# Edits to a minibinder against a Spirochaetota phosphoribosyltransferase

The target is a phosphoribosyltransferase from Spirochaetota.

Target sequence: MKMLEDIKARIREIAFPEIDLIVGIARGGIIPAAMLAGFLKKDLDFIWFQYRNDLHQVVFDSPLCVKLPEKPLSGKKILLVEDRVKTGSTLLKAKEELEKKGGKIISLAVNGKADISLFDENCFPFPWIMNERI

Starting binder sequence: MKEKLKKALIEFAKEAKDDEPSEATLSLIEKVLENASEEALEEALSILNKLVNKFGGEISASEILDAAFVILMFGGKYDEDYDDIYKEFRKELN

The two are predicted to dock like this:
């Protein structure tokens, strides 16, 4: 099990590249992105996907992007933050959406494979509540 | 700054429970605010505003409160009681 201090210690060990904006993949990425924004003293925004809209459109099998950063991203170095990376499909889709807007993406996972991995281990519970999808 | 953030955290805690905050929750609020640097207090307030503006009611008051606690505990002095108190807070929200 990882305690909050274990995650803080790991973040302090990382030599972060130059970052202009941190983008969390909601909902699970909200808290780790917020922690990193405070630590790196960088601006923060979010991206969010849902598999169906609230109007009963159940015909889509792929996630629908329902929230995006509002400020221009062209040329910005973006730290894209996800809590857990299993298949990498959500991370890839978020990267593609932000690249369409001109962002240069560096990915971070709290647990799993990314450009920066705080941990890459068997599934473990996070010390925060935000994501119930373990 | 501290008083403004304290009031906001208490309001989120009331909303999360639809009731007065527990003693454990109030104790955690007091501790994280006491240990936080001025910079951490400013960052927490800024991030809370971003969460509310971006998500509104699409995330819960308990999720917003949890984010605030994590940011404040990260941005302040370490406190060996945090892990235990924070675990009790999490249990109360579930």
């Amino acid at each position: 099990m990882k305690m909050l201090e274990d995650i803080k210690a790991r973040i302090r060990e990382i030599a972060f590249p130059e970052i202009d904006l941190i983008v969390g993949i909601a909902r699970g990425g909200i808290i780790p992105a917020a922690m990193l924004a405070g630590f790196l003293k960088k601006d923060l925004d979010f991206i969010w996907f849902q598999y169906r809209n609230d109007l009963h459109q159940v015909v889509f099998d792929s996630p629908l992007c329902v929230k995006l950063p509002e400020k221009p991203l062209s040329g910005k170095k973006i730290l894209l933050v996800e809590d857990r990376v299993k298949t990498g499909s959500t991370l890839l889709k978020a990267k593609e959406e932000l690249e369409k807007k001109g962002g240069k993406i560096i990915s971070l996972a709290v647990n799993g494979k990314a450009d920066i991995s705080l941990f890459d281990e068997n599934c473990f519970p996070f010390p925060w509540i935000m994501n119930e999808r373990i | 700054m501290k008083e403004k953030l304290k009031k906001a955290l208490i309001e989120f805690a009331k909303e999360a429970k639809d009731d007065e905050p527990s003693e454990a929750t109030l104790s955690l609020i007091e501790k994280v605010l006491e240990n936080a640097s001025e910079e951490a207090l400013e960052e927490a307030l800024s991030i809370l505003n971003k969460l509310v503006n971006k998500f509104g009611g699409e995330i819960s008051a308990s999720e917003i409160l949890d984010a605030a606690f994590v940011i404040l505990m990260f941005g302040g002095k370490y406190d060996e009681d945090y892990d235990d108190i924070y675990k009790e807070f999490r249990k109360e929200l579930n």

All structures and outcomes here are computed predictions, and none is confirmed by experiment.

Trial 1. The starting design, the first incumbent, receives isoleucine in place of Lys50 and tryptophan in place of Phe55, both in helix 3. Lys50 forms a salt bridge with target Asp43, and Phe55 lies against target Ala26, Ile30, Phe46, Trp48 and Lys67. Predicted binding drops sharply. The variant has no reliable placement on the target, so a lost charge pair and crowding by the larger ring are only possible causes.

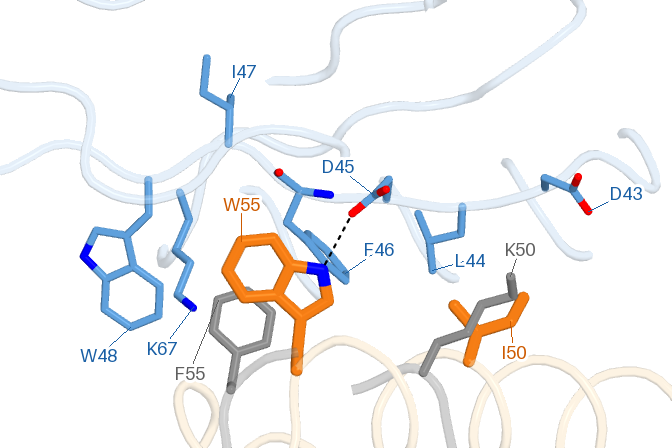
Binder edits Phe55 to tryptophan and Lys50 to isoleucine near target Asp43, Phe46 and Trp48, with old side chains gray, new ones orange and target residues blue. These views use one predicted model apiece and draw its polar contacts as dashes; the description keeps to bonds found in a majority of the models.

Trial 2. Leucine stands in place of Lys54 (helix 3) and arginine in place of Asp83 (helix 5). Lys54 pairs with target Asp45, touches Phe46 and hydrogen-bonds to Lys67 and Leu68; Asp83 touches target Met3. The modelled complex appears far less stable than the incumbent. No dependable pose emerges, leaving the removal of one charge and the reversal of another as inseparable suspects.

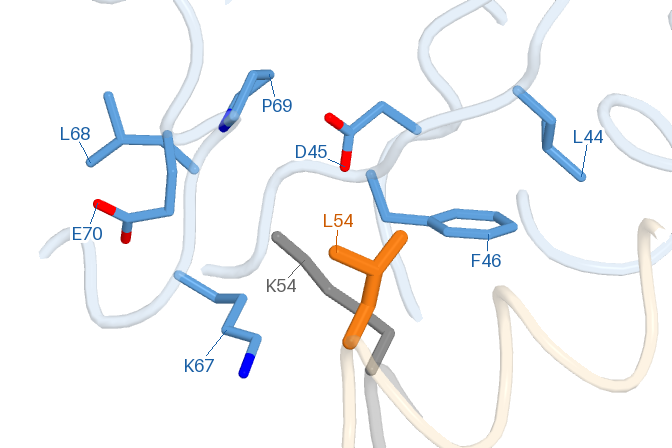
Leucine in place of binder Lys54, near target Asp45, Phe46 and Lys67.

Trial 3. The edits are lysine in place of Glu58, in a loop, and isoleucine in place of Val70, in helix 4. Glu58 rests on target Trp48 and pairs with Lys67, while Val70 meets target Ile31 and Met35. Against the incumbent, the variant ranks far lower for predicted binding. Its position is unresolved, but turning a salt bridge into a meeting of two lysines is a plausible cost.

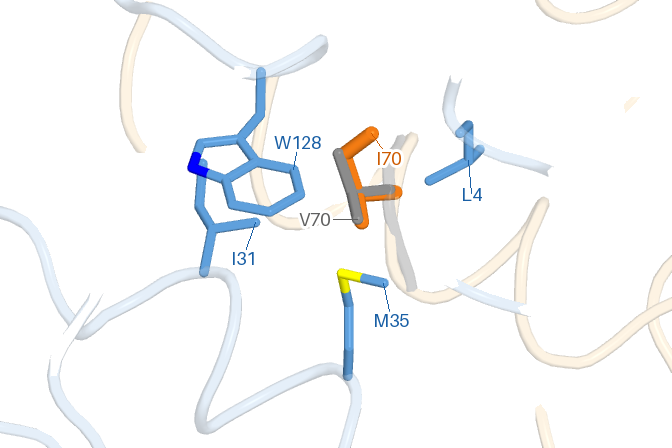
Isoleucine in place of binder Val70, near target Ile31, Met35 and Trp128.

Trial 4. Serine in place of Phe55 accompanies arginine in place of Glu63. Phe55 covers the hydrophobic patch around target Phe46, and Glu63, in helix 4, pairs with target Arg27 and touches Met130. Computed binding falls steeply, and no clear pose remains. Serine would probably leave the patch uncovered, and arginine would face another arginine.

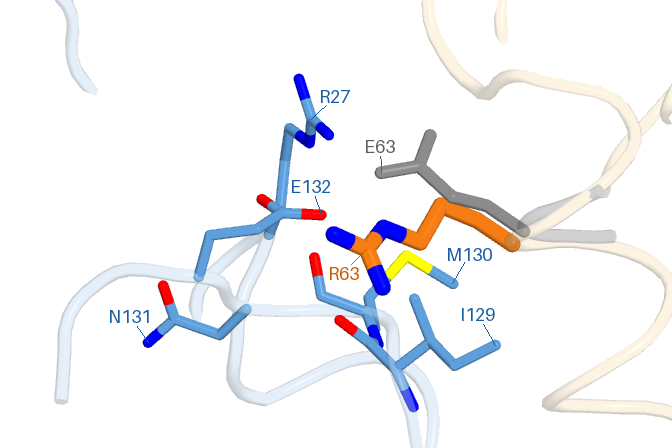
Arginine in place of binder Glu63, overlaid on the incumbent's pose near target Arg27 and Met130.

Trial 5. This variant has asparagine in place of Glu63 and tyrosine in place of Arg90. Glu63 is the partner of target Arg27; Arg90, in helix 5, hydrogen-bonds to the backbone of target Phe126, Pro127 and Trp128. The predicted complex looks much less stable than the incumbent, and its geometry is uncertain. Asparagine cannot form the salt bridge, and tyrosine is unlikely to serve several backbone carbonyls as arginine can.

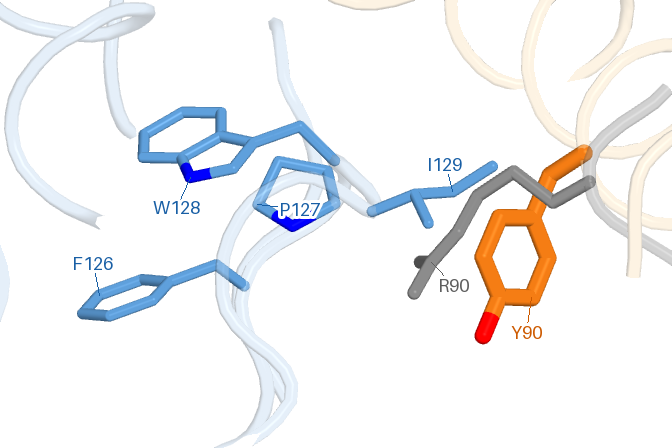
Tyrosine in place of binder Arg90, overlaid on the incumbent's pose near target Phe126 through Ile129.

Trial 6. Aspartate comes in place of Lys54, the partner of target Asp45, and tyrosine in place of Phe74, which reaches from helix 4 to target Lys8, Ile11, Met35 and Phe39. The variant ranks well below the incumbent in predicted binding. Without a trustworthy pose, the likely costs are an acid facing an acid and a hydroxyl in a largely nonpolar site.

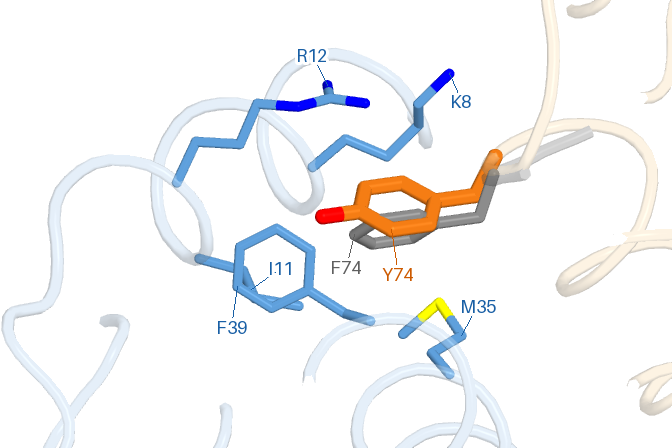
Tyrosine in place of binder Phe74, overlaid on the incumbent's pose near target Ile11, Met35 and Phe39.

Trial 7. Isoleucine in place of Val70 returns, with methionine in place of Phe74. Both old residues touch target Met35, with Val70 also on Ile31 and Phe74 on Lys8, Ile11 and Phe39. Predicted binding rises, and both edits enter the incumbent. The pose shifts: Ile70 keeps valine's partners, while Met74 meets target Ile7, Lys8 and Met35 and makes a backbone hydrogen bond to Lys8. A flexible chain may fit between these target helices better than a rigid ring, though neither edit is tested alone. That Ile70 is tolerated here casts more suspicion on Lys58 in trial 3.

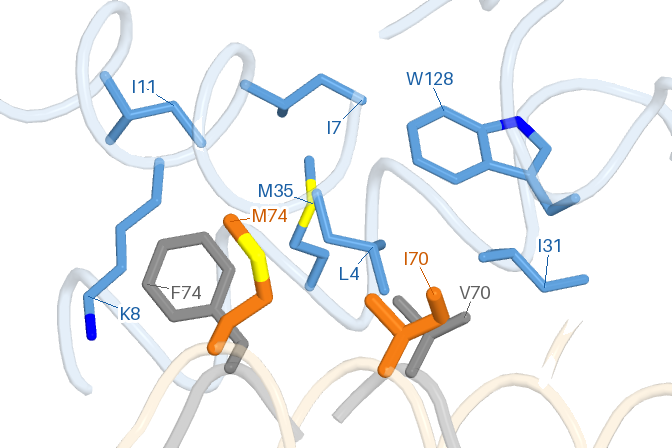
Methionine and isoleucine in place of binder Phe74 and Val70, near target Ile7, Lys8, Ile31 and Met35.

Trial 8. Helix 5 takes glutamate in place of Asp83 and phenylalanine in place of Tyr86. Asp83 hydrogen-bonds to the backbone of target Met3 and Leu4, and Tyr86 rests on target Pro127 and Trp128. The computed complex appears far less stable than the incumbent. Glu83 touches Met3 without the hydrogen bonds, and Phe86 only grazes Pro127. The shorter aspartate may be better sized to cap the start of the target's first helix.

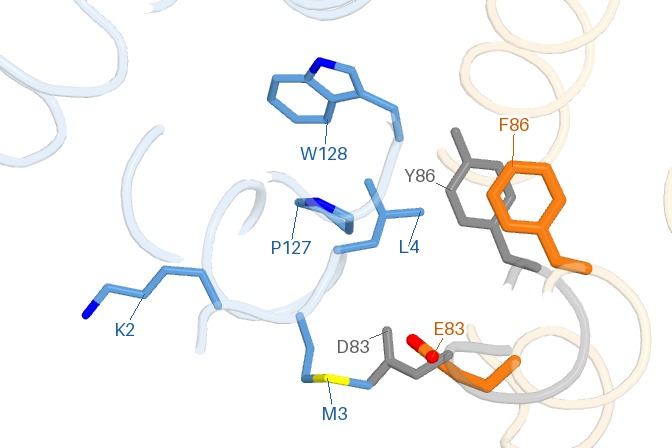
Glutamate and phenylalanine in place of binder Asp83 and Tyr86, near target Met3, Leu4 and Pro127.

Trial 9. Arginine in place of Lys54 is combined with tyrosine in place of Ile71. Lys54 pairs with target Asp45 but lies near the like-charged target Lys71; binder Ile71, in helix 4, touches target Ala34. The variant ranks above the incumbent for predicted binding and succeeds it. In a shifted pose, Arg54 keeps the salt bridge and hydrogen-bonds to target Phe46 and Lys67, while Tyr71 lies over target Ala37 and Gly38. Arginine offers more hydrogen-bond donors, and such small target residues leave room for a ring, so either edit could help.

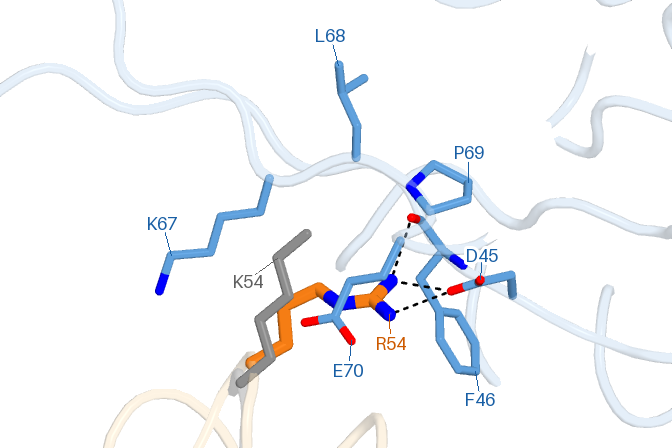
Arginine in place of binder Lys54 near target Asp45, Phe46 and Lys67, with the earlier binder overlaid on the variant's pose.

Trial 10. Tryptophan goes in place of Arg54, which holds target Asp45, Phe46 and Lys67, and alanine in place of Gly75, whose backbone hydrogen-bonds to target Lys41. Modelled binding strengthens, and both edits are carried forward. Trp54 spreads across target Phe46, Lys67, Leu68 and Pro69, and Ala75 touches target Gly38. The salt bridge at position 54 thus seems dispensable, perhaps because a broad ring repays it in buried surface. Alanine may also steady helix 4.

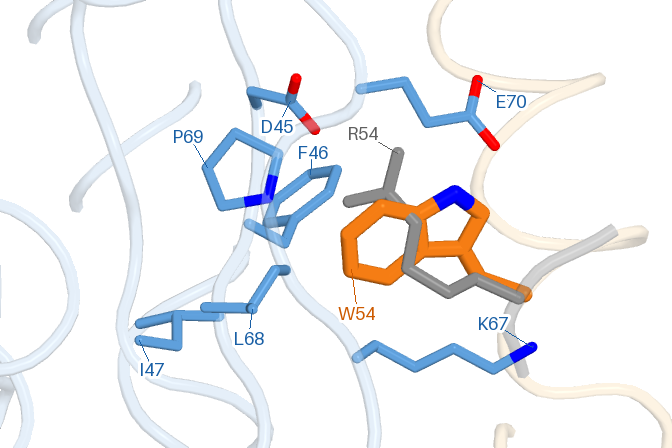
Tryptophan in place of binder Arg54, near target Phe46, Lys67, Leu68 and Pro69.

Trial 11. The edits are glycine in place of Asp19, a loop residue with no lasting target contact, and isoleucine in place of Lys50. Lys50 now pairs with target Asp45, hydrogen-bonds to the Leu44 backbone and touches Phe46. The predicted complex appears much less stable than the incumbent. Gly19 stays clear of the target, and Ile50 keeps only Phe46. Losing the polar links to this target strand is the likelier cause, although glycine could loosen the binder.

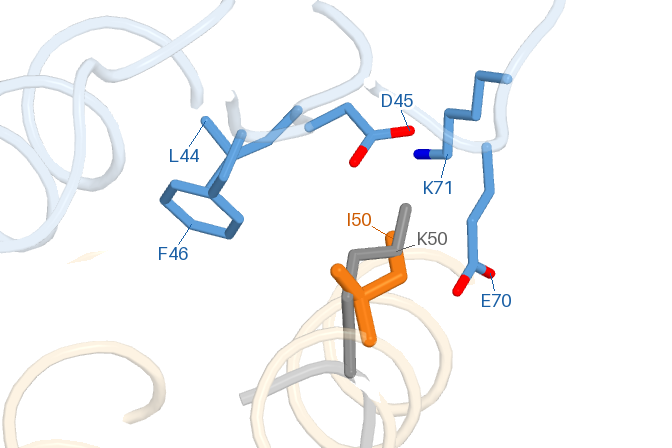
Isoleucine in place of binder Lys50, near target Leu44, Asp45 and Phe46.

Trial 12. Leucine in place of Asp66, in helix 4, joins phenylalanine in place of Tyr86. The old residues touch target Ile31 and Leu4, respectively. The variant ranks lower than the incumbent for computed binding. Phe86 still meets Leu4, and Leu66 adds target Trp128 and Met130, but binder Arg90 loses its hold on Trp128. The added nonpolar contact may come at the expense of that anchor.

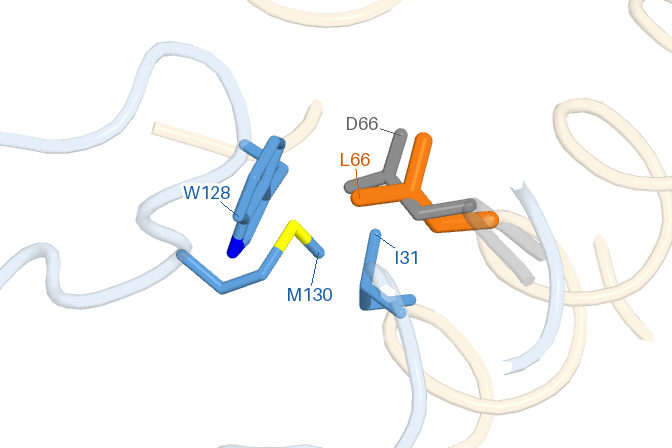
Leucine in place of binder Asp66, near target Ile31, Trp128 and Met130.

Trial 13. Glutamate in place of Asp79, a loop residue without a steady target partner, accompanies phenylalanine in place of Tyr86, which touches target Leu4. Predicted binding drops greatly. Neither position changes its contacts, while elsewhere some are gained and others lost, including the hydrogen bond from binder Lys50 to target Leu44. The contacts at the edited sites do not explain the result.

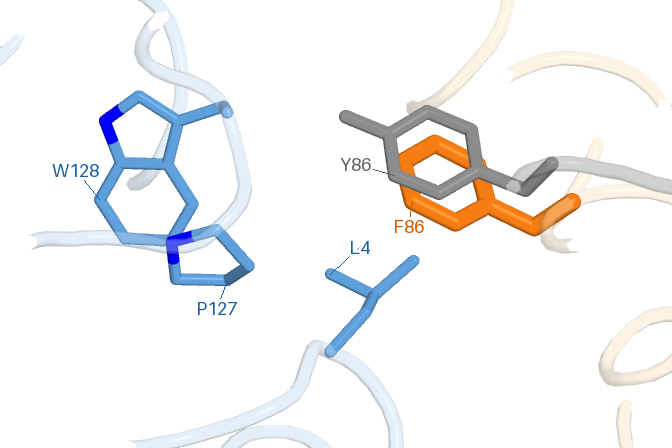
Phenylalanine in place of binder Tyr86, near target Leu4, Pro127 and Trp128.

Trial 14. The variant carries glutamate in place of Lys50 and tryptophan in place of Phe55. Lys50 engages target Leu44, Asp45 and Phe46; Phe55 covers target Ala26, Ile30, Phe46 and Trp48. The modelled complex looks far less stable than the incumbent. Glu50 sits near the target's acidic Asp45 and Glu70, Trp55 finds no consistent contact, and binder Trp54 leaves Phe46, Leu68 and Pro69. Repulsion and an oversized ring may together unseat helix 3.

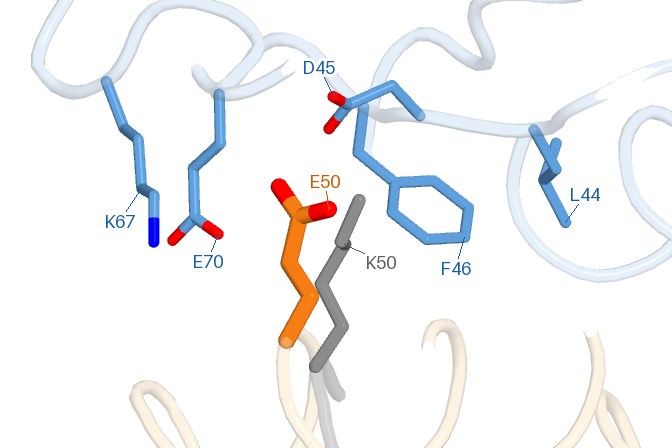
Glutamate in place of binder Lys50, near target Asp45, Phe46 and Glu70.

Trial 15. Phenylalanine in place of Tyr86 is paired with lysine in place of Arg90. Tyr86 touches target Leu4, and Arg90 rests on target Trp128 and hydrogen-bonds to its backbone and that of Pro127. The variant ranks beneath the incumbent in predicted binding. Phe86 only brushes Leu4 and Pro127, and Lys90 keeps Trp128 but loses Pro127. A single amino group probably spans this loop less well than arginine's guanidinium.

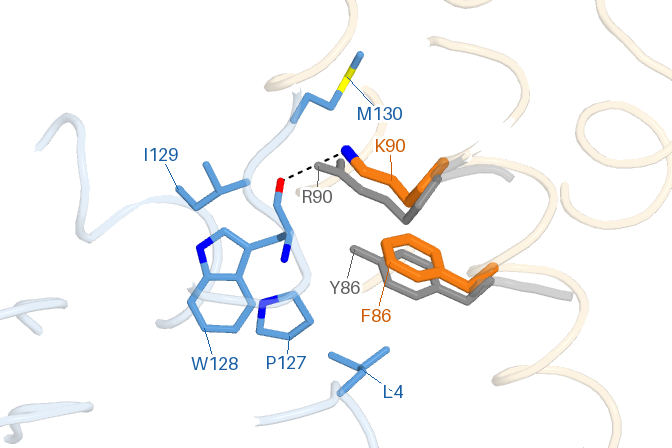
Lysine and phenylalanine in place of binder Arg90 and Tyr86, near target Leu4, Pro127 and Trp128.

Trial 16. Valine in place of Ala13, in helix 1 and without regular target contact, accompanies lysine in place of Arg90, which holds target Pro127 and Trp128. Computed binding weakens. Val13 gains no partner, and Lys90 retains only the hydrogen bond to Trp128. Seeing the Pro127 link vanish again supports a preference for arginine, though valine could disturb its own helix.

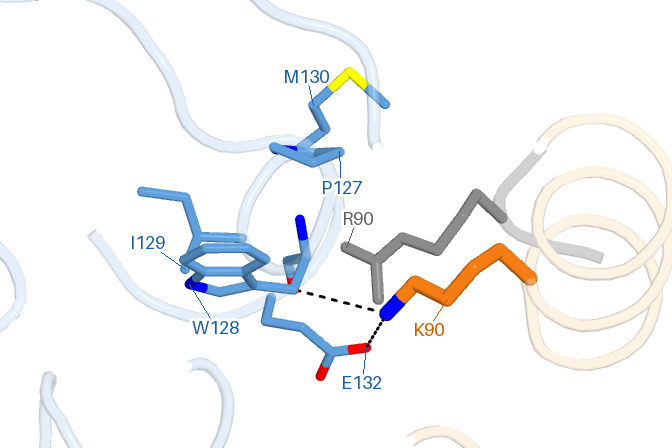
Lysine in place of binder Arg90, near target Pro127, Trp128 and Ile129.

The best design overall is that of trial 10, with Trp54, Ile70, Tyr71, Met74 and Ala75. It is predicted to bind far better than the start, through a confidently modelled interface.

Final binder sequence: MKEKLKKALIEFAKEAKDDEPSEATLSLIEKVLENASEEALEEALSILNKLVNWFGGEISASEILDAAFIYLMMAGKYDEDYDDIYKEFRKELN

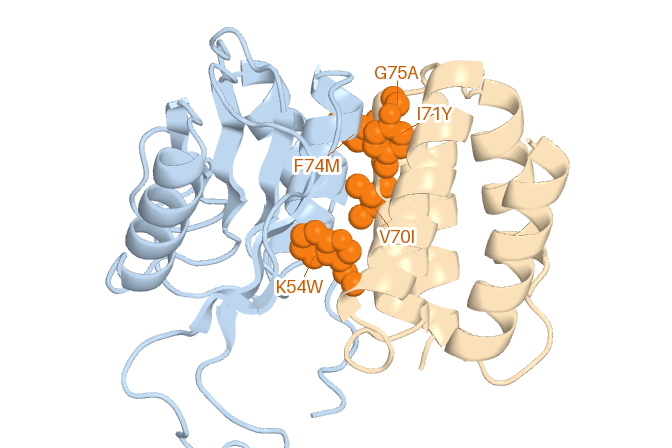
The final complex, with the target pale blue, the binder pale orange and side chains that differ from the start as orange spheres.

Because the edits come in pairs, preferences at single positions remain inferences. Along the target strand from Leu44 to Trp48, the predictions favor a positive lysine at binder position 50 facing Asp45, a broad tryptophan at 54 over Phe46 and the Lys67 to Pro69 stretch, and phenylalanine at 55 between Ile30 and Trp48. Against the target helix from Ile30 to Phe39, they favor nonpolar surface matched to the available room: isoleucine at 70 and methionine at 74 on Met35, and tyrosine at 71 and alanine at 75 over Gly38. At the edges they favor retaining the binder's Glu63 opposite target Arg27, Tyr86 beside target Leu4, and Arg90 on the backbone of target Pro127 and Trp128.

The predictions argue against a nonpolar or acidic residue at binder position 50, a much larger or smaller one at 55, and charge reversals at 54, 58 or 63. Even conservative edits call for care, since every variant that replaces Asp83, Tyr86 or Arg90 has weaker predicted binding.